User: The target is thioredoxin from Psychrosphaera.

Target sequence: MKNKTLIALLLSIMATGCNAKSSEFYVGEITGPTILKEFKSFAKHKDDISYSTADLAPLRAVATPVEVKVFFGEWCHDSVREVPRLISLFEQVNNQNIKPTFYALDTAKSDPKDEAIKHSIRKTPTVIVYKDGTELGRFLEFPKTDWANDIAQLIKSAGD

Starting nanobody, numbered sequentially: QVQLVESGGGSVQAGGSLRLSCAASGTTSSIYAMGWFRQAPGKEREGVAALLTDGGTTYYADSVKGRFTVSLDNAKNTVYLQMNSLKPEDTALYYCAANSLTFVFYPDPNAYDYWGQGTQVTVSA

Folding the sequences together gives this model.
């Protein structure tokens, strides 16, 4: 038993992508506040971006259900940078019609419940925006310009 | 470089059906999403339907849900739009589009970097 576990750990270290380390990483559903509390490398990026009132206003005015699913890796440098910026955005928007969710993946960009496969996740972070249950679009690794304007533009381009 | 060629447009009476095809050629392995847009005279180009080329996700505009179906044949690098229960307001020039960018906004034409020349669909009352 111990020898098989040791061999698997060695192979895991040699095969990891995105510069992941050998430590065990979180996998599954997790909240924004918990990410910032438990993942210290994420927390330092929370205040990287200052969102103006003009940038926040379109998202604050959203009157229909919008879901934003964020698939990320605790081990992924792009996730460490971008996920805290998303958490900060949604805290400042503070609109109950917009429901962000966060889902952590293992170093193979997979999970035991196959949520990554079900959502066609190829890169981390992946940010998927839904309106009334319909996927409107997604971002791979980073925003086009910034999260506030890009998410607002995506919701607007789908019409009302 | 990607080239997109649409076909299957034409004239039909309301309630009829048409099937549009879009054949992609060139460096098609770089394509992440494909979709259909339409532009009626005097209106802006609007998204109709789209899909991810590696499966899983489809998008439909509210005006076409339940009537239109988008599909992909990966072996032929061809995306299809099956249009059923056609209405006069579906009359437009229909464009195929493809996206190799790091973001996909299914209804936003600015999120697509390759375009076909379009095929006309005309639905008479």
């Amino acid at each position: 038993m111990k020898n098989k576990t040791l061999i698997a750990l060695l192979l895991s270290i040699m095969a990891t992508g995105c510069n992941a380390k050998s430590s065990e990483f979180y996998v599954g559903e997790i909240t924004g506040p918990t990410i910032l509390k438990e993942f210290k490398s994420f927390a330092k990026h929370k205040d990287d971006i200052s969102y103006s009132t003009a940038d926040l206003a379109p998202l604050r005015a959203v009157a229909t259900p919008v879901e934003v699913k964020v698939f990320f890796g605790e081990w992924c440098h792009d996730s460490v940078r971008e996920v805290p910026r998303l958490i900060s955005l949604f805290e400042q928007v503070n609109n109950q019609n917009i429901k962000p969710t966060f889902y952590a993946l293992d170093t193979a960009k997979s999970d035991p419940k196959d949520e990554a496969i079900k959502h066609s996740i190829r890169k981390t972070p992946t940010v998927i925006v839904y309106k009334d249950g319909t996927e409107l679009g997604r971002f791979l690794e980073f925003p086009k310009t910034d999260w506030a304007n890009d998410i607002a533009q995506l919701i607007k381009s789908a019409g009302d | 470089q990607v080239q997109l060629v649409e076909s299957g447009g034409g004239s039909v009476q309301a309630g009829g059906s048409l099937r549009l095809s879009c054949a992609a050629s060139g460096t098609t392995s770089s394509i992440y999403a494909m979709g259909w847009f339409r532009q009626a005279p005097g209106k802006e180009r609007e998204g109709v339907a789209a899909l991810l080329t590696d499966g899983g996700t489809t998008y439909y505009a509210d005006s076409v849900k339940g009537r239109f179906t988008v599909s992909l044949d990966n072996a032929k690098n061809t995306v299809y739009l099956q249009m059923n229960s056609l209405k006069p307001e579906d009359t437009a020039l229909y464009y195929c589009a493809a996206n190799s960018l790091t973001f996909v906004f299914y209804p936003d034409p600015n999120a697509y970097d390759y375009w076909g020349q379009g095929t006309q669909v005309t639905v008479s009352a």

All structures and binding effects here are predictions, not measurements.

Is the Tyr106Asn mutant predicted to outperform the starting design?

Advisor: No, it falls far behind, with no reliable pose. In CDR3, Tyr106 lies against the target's Glu135, Leu136 and Gly137, hydrogen-bonding to Glu135 and pairing backbones with Leu136. Asparagine is probably too small to cover that stretch of strand.

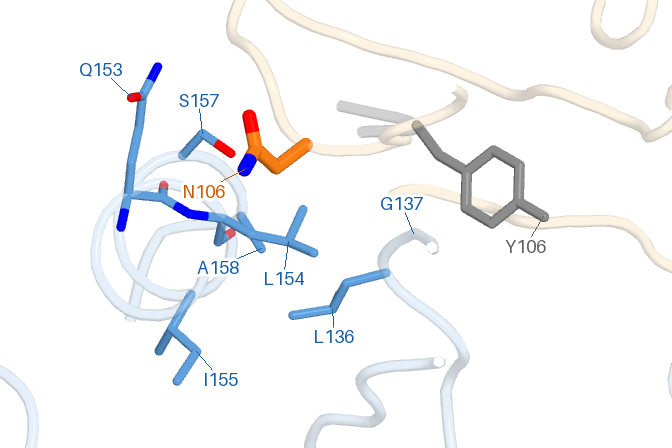
Tyr106Asn overlaid on the earlier pose near Leu136, Gly137 and Leu154, with the old side chain gray, the new orange and target residues blue. Only one of the repeated predictions is pictured each time, with dashes for its possible hydrogen bonds; the discussion ignores those that don't recur across predictions.

User: Does Phe103Trp + Val104Ile improve the modelled fit?

Advisor: Yes, predicted binding improves, and this becomes the working design. Trp103 in CDR3 keeps phenylalanine's contacts with the target's Phe139 and Lys144. Ile104 retains the backbone hydrogen bond to the target's Arg138 and now packs against it, while the binder's Leu52 loses that packing. Larger hydrophobic side chains may fill the space better, though neither mutation can be credited alone.

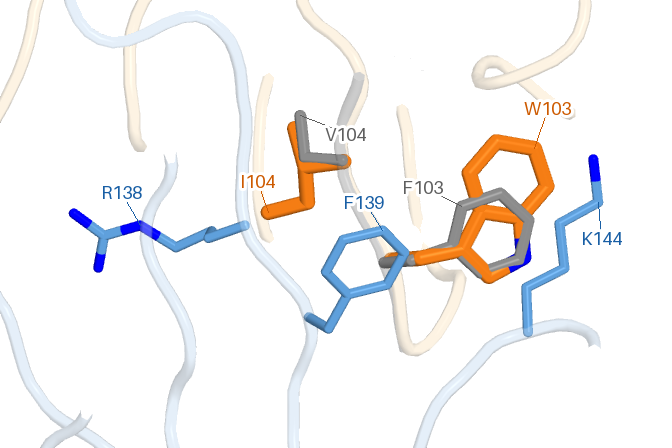
Phe103Trp + Val104Ile beside the target's Arg138, Phe139 and Lys144.

User: Is the working design expected to bind worse after Thr102Gln + Pro107Met?

Advisor: Yes, it is predicted to bind worse. Gln102 keeps threonine's backbone bond to the target's Leu140 and contact with Phe142, adding a hydrogen bond to Glu141. Pro107 only grazes the target, and methionine finds no lasting contact. Losing proline may loosen CDR3, but either mutation could be responsible.

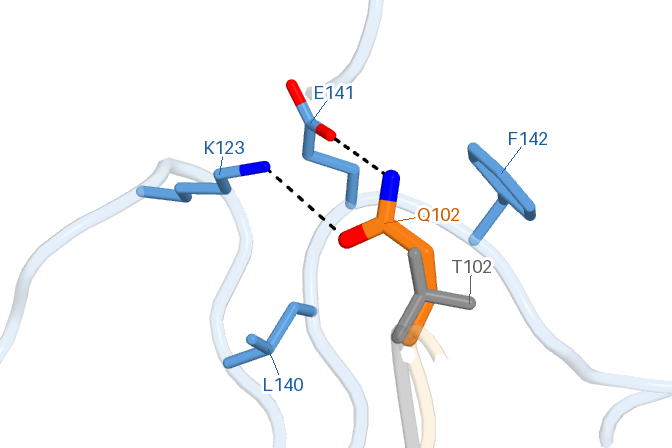
Thr102Gln with the target's Leu140, Glu141 and Phe142.

User: Does Ile31Glu + Trp103Glu reduce predicted affinity?

Advisor: Yes, it seems to drop sharply, leaving no dependable pose. Ile31 in CDR1 merely brushes the target's Arg122, whereas Trp103 rests on its Phe139 and Lys144. Trading that ring for a charge is the likelier cause, despite the basic residues nearby.

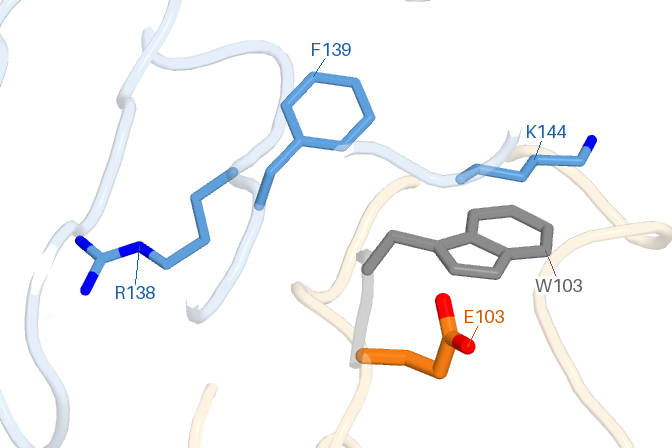
Trp103Glu overlaid on the earlier pose, by the target's Phe139 and Lys144.

User: Is Thr102Asp predicted to be affinity-enhancing, affinity-reducing or neutral?

Advisor: Affinity-reducing, in the prediction. Aspartate keeps the backbone bond to the target's Leu140 and gains a salt bridge with Lys123, but stops packing on Phe142. An exposed ion pair apparently does not repay the lost nonpolar contact.

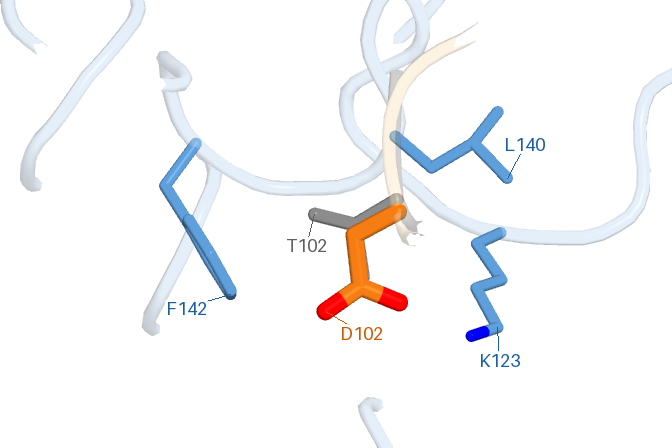
Thr102Asp with the target's Lys123, Leu140 and Phe142.

User: Where does Thr102Ser + Phe105Ile stand relative to the working design?

Advisor: Far behind in predicted binding, without a trustworthy pose. Serine lacks the methyl group that may help Thr102 meet the target's Phe142. Isoleucine removes the CDR3 ring that sits against the target's Phe139 and Leu154. This mutant cannot separate the two effects.

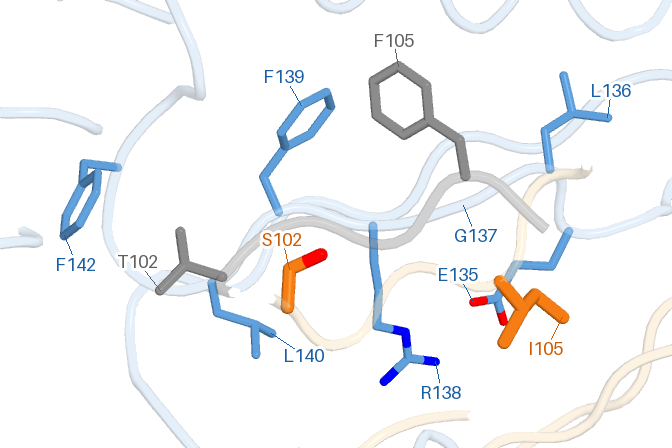
Thr102Ser + Phe105Ile overlaid on the earlier pose, near the target's Phe139, Leu140 and Phe142.

User: Is Thr53Ser expected to outperform the working design?

Advisor: No, it is predicted to do much worse, and its placement is uncertain. Thr53 in CDR2 hardly reaches the target's Arg122, so contacts do not explain this. Its branched side chain might support the loop's shape.

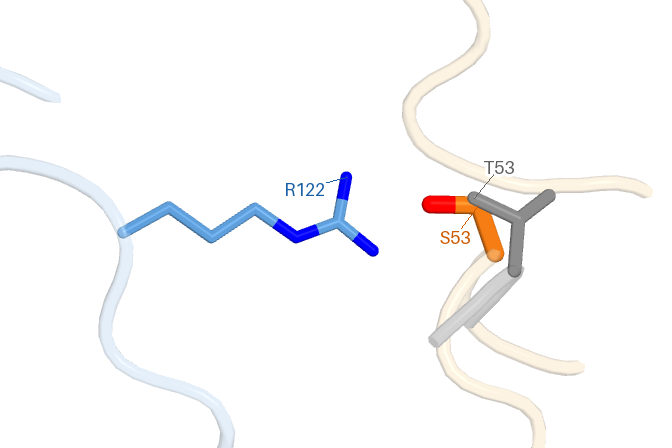
Thr53Ser overlaid on the earlier pose, near the target's Arg122.

User: Does Leu52Ile improve complementarity in the model?

Advisor: No, predicted binding worsens greatly. Leu52 only skims the target's Ser120 and Arg138, while isoleucine packs against Arg138. However, the binder's Thr57 loses its packing and hydrogen bond with the target's Glu135, bonding to Ser120 instead. Branching nearer the backbone may shift CDR2 unfavorably.

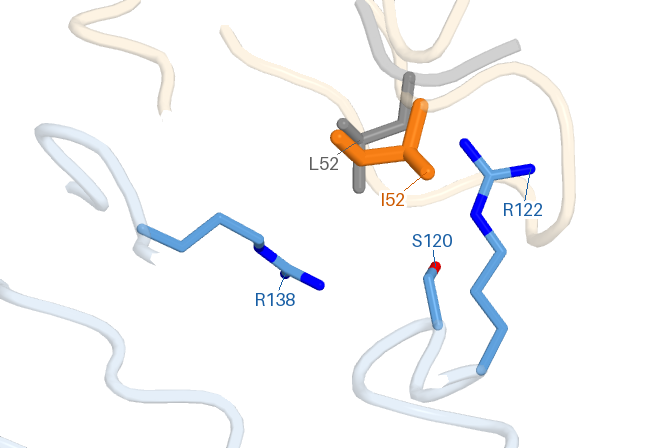
Leu52Ile with the target's Ser120, Arg122 and Arg138.

User: Does Gly56Asp + Leu101Tyr make a worse binder in the predictions?

Advisor: Yes, a far worse one, with no settled pose. Gly56 in CDR2 and Leu101 in CDR3 only graze the target's Ser120 and Leu140, respectively, so lost contacts explain little. The CDR2 turn may need glycine's flexibility, but neither mutation is isolated.

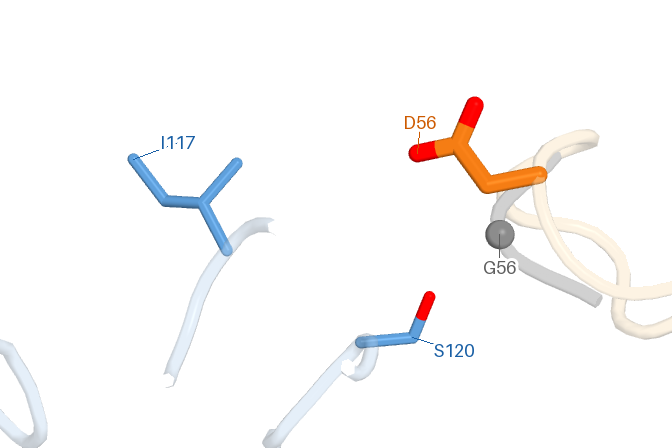
Gly56Asp overlaid on the earlier pose, near the target's Ile117 and Ser120.

User: Does Tyr32Gln + Tyr106Arg lower the computed affinity?

Advisor: Yes, it appears to fall steeply, and no reliable pose emerges. Tyr32 in CDR1 packs against the target's Arg122 and Leu140 and hydrogen-bonds to Lys123. Arg106 could in principle pair with the target's Glu135, but flexible polar chains probably replace the two flat rings poorly.

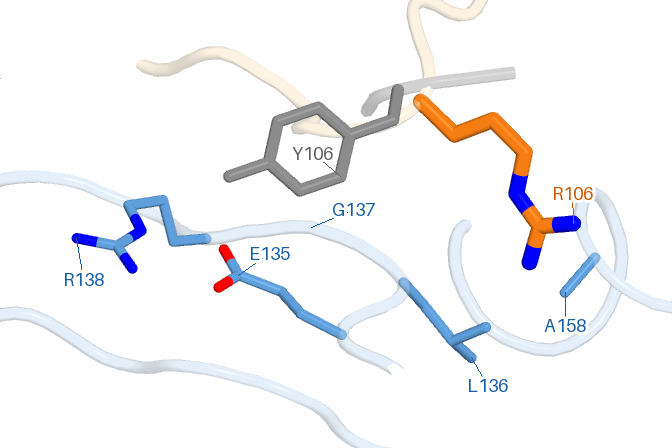
Tyr106Arg with the target's Glu135, Leu136 and Gly137.

User: How would the predictions categorise Thr102Ser + Trp103Arg?

Advisor: As strongly affinity-reducing, with the pose left uncertain. Thr102's contact with the target's Phe142 and Trp103's with Phe139 are both at stake. Arginine would also bring a positive charge beside the target's Lys144, which may add repulsion.

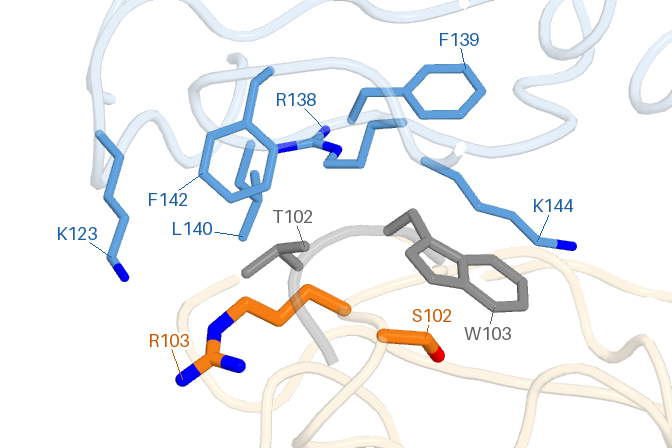
Thr102Ser + Trp103Arg overlaid on the earlier pose, near the target's Phe139, Phe142 and Lys144.

User: Where is Tyr59Thr + Tyr106Asn expected to rank against the working design?

Advisor: Far behind in the prediction, lacking a credible pose. Tyr59 in CDR2 leans on the target's Thr134, which threonine may not reach. Tyr106Asn alone already costs the starting design heavily, so this says little about position 59.

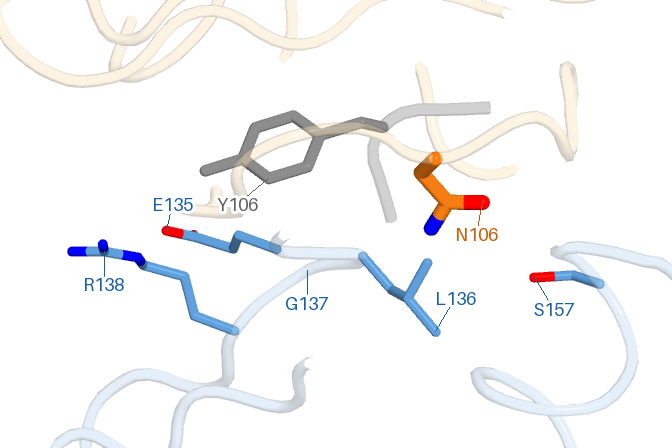
Tyr106Asn overlaid on the earlier pose, along the target's Glu135, Leu136 and Gly137.

User: Does Leu101Trp + Ile104Gln beat the working design in predicted binding?

Advisor: No, it trails badly and cannot be placed with confidence. Glutamine puts a polar group where Ile104 packs against the target's Arg138, and tryptophan adds bulk where Leu101 barely meets its Leu140. Either could disturb CDR3's backbone pairing with the target.

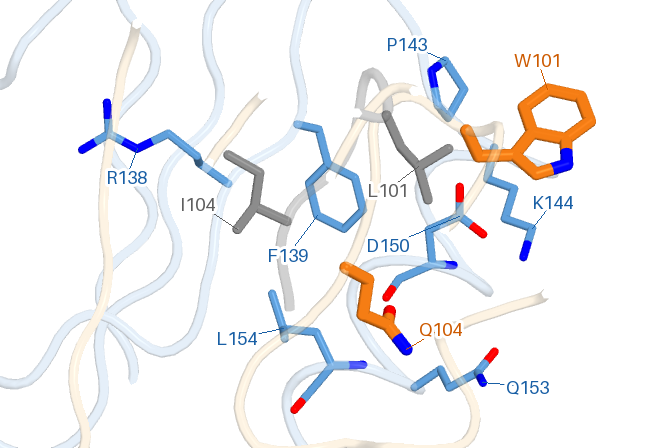
Leu101Trp + Ile104Gln with the target's Arg138, Phe139 and Lys144.

User: Does Leu101Asn + Ile104Trp give a better modelled fit?

Advisor: No, predicted binding is much poorer, with no dependable pose. Tryptophan may be too large for Ile104's place against the target's Arg138, where branched valine and isoleucine suit strand pairing. Making position 101 polar could also contribute.

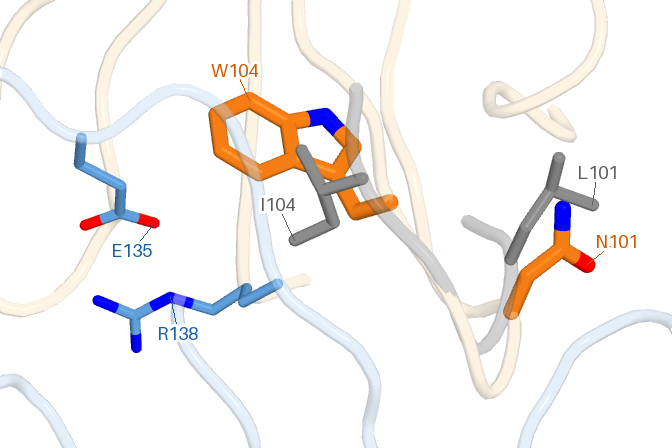
Leu101Asn + Ile104Trp with the target's Glu135 and Arg138.

User: Is Tyr32His + Phe105Leu expected to bind worse than the working design?

Advisor: Yes, far worse by prediction, and its pose is unresolved. Both side chains shrink, probably weakening Tyr32's contact with the target's Arg122, Lys123 and Leu140, and Phe105's with its Phe139 and Leu154. Their shares of the loss are unknown.

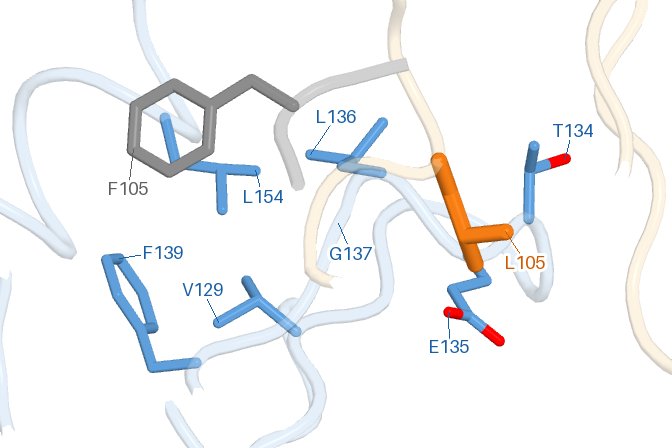
Phe105Leu overlaid on the earlier pose, near the target's Phe139 and Leu154.

User: Does Phe105Ile alone reduce predicted affinity?

Advisor: Yes, it seems to fall drastically, leaving no reliable pose. Hydrophobicity alone is apparently not enough: the space between the target's strand at Phe139 and helix at Leu154 seems to need a ring's reach and flatness. This mutation could account for the Thr102Ser + Phe105Ile result by itself.

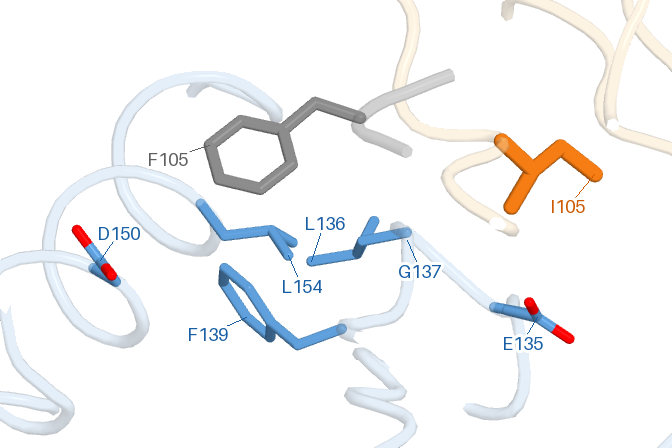
Phe105Ile overlaid on the earlier pose, near the target's Phe139 and Leu154.

User: Is Tyr106Phe computed to enhance affinity, reduce it or leave it unchanged?

Advisor: It reduces predicted affinity, though the pose holds. Phenylalanine keeps the backbone bond to the target's Leu136 and packing on Glu135, but loses the hydrogen bond to Glu135 and packing on Leu136 and Gly137. The binder's Thr57 also loses its bond to Glu135, suggesting that the tyrosine hydroxyl organises this patch.

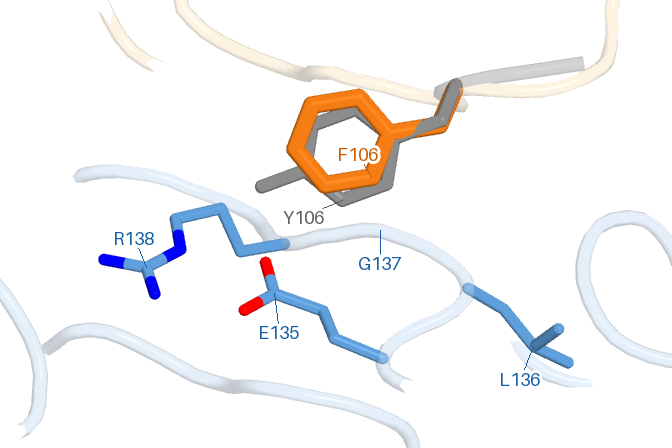
Tyr106Phe with the target's Glu135, Leu136 and Gly137.

User: Where does Leu101Phe stand against the working design?

Advisor: Ahead in predicted binding, so it becomes the working design. Leucine only grazes the target's Leu140, and phenylalanine makes no consistent target contact. The gain looks indirect: the binder's Tyr32, Leu52 and Thr102 now pack against the target's Lys123, Arg138 and Leu140, respectively. The ring may brace the loops. Tyrosine and tryptophan appear here only with other mutations, so their own effects remain unknown.

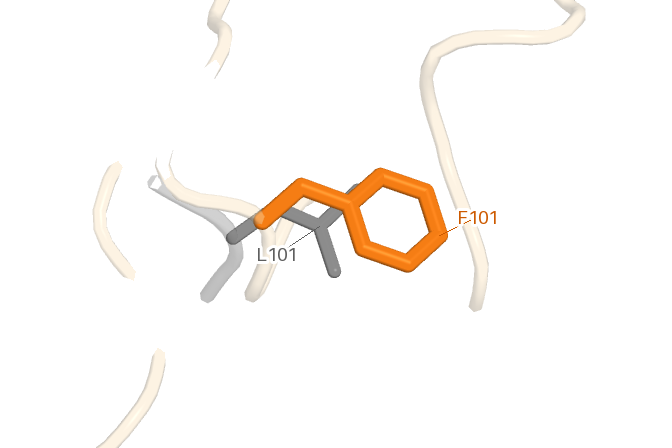
Leu101Phe, with no target residue close enough to be drawn.

User: Which design is best overall, and what does this target want?

Advisor: The best carries Leu101Phe + Phe103Trp + Val104Ile. It is predicted to bind far better than the starting design, with moderate confidence in its interface.

Final sequence: QVQLVESGGGSVQAGGSLRLSCAASGTTSSIYAMGWFRQAPGKEREGVAALLTDGGTTYYADSVKGRFTVSLDNAKNTVYLQMNSLKPEDTALYYCAANSFTWIFYPDPNAYDYWGQGTQVTVSA

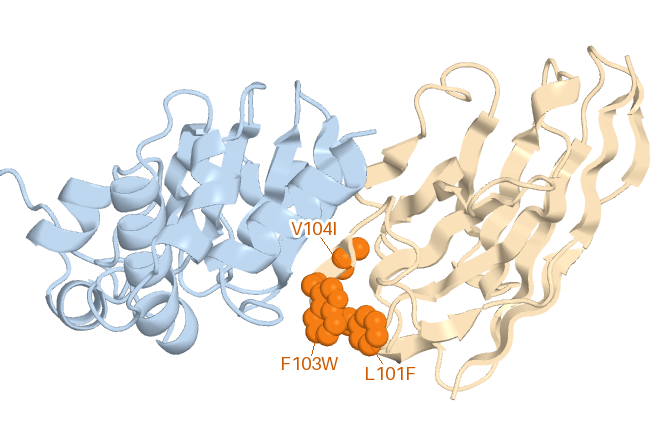
The final complex, with the target pale blue, the binder pale orange and side chains that differ from the start as orange spheres.

The predictions favor a CDR3 whose positions 102, 104 and 106 pair backbones with the target's Leu140, Arg138 and Leu136. They prefer threonine at 102 against the target's Phe142, an aromatic at 103 over Phe139 and Lys144, a branched hydrophobic residue at 104 against Arg138, phenylalanine at 105 against Phe139 and Leu154, and tyrosine at 106 bonding to Glu135. Phenylalanine at 101 seems to help indirectly.

Around this core, the best model keeps the binder's Tyr32 against the target's Lys123 and Leu140, Asp54 in a salt bridge with Arg122, and Thr57 bonded to Glu135. The predictions disfavor replacing the interface rings with smaller or charged side chains, trading packing at 102 for a salt bridge, and even conservative swaps at Leu52 and Thr53.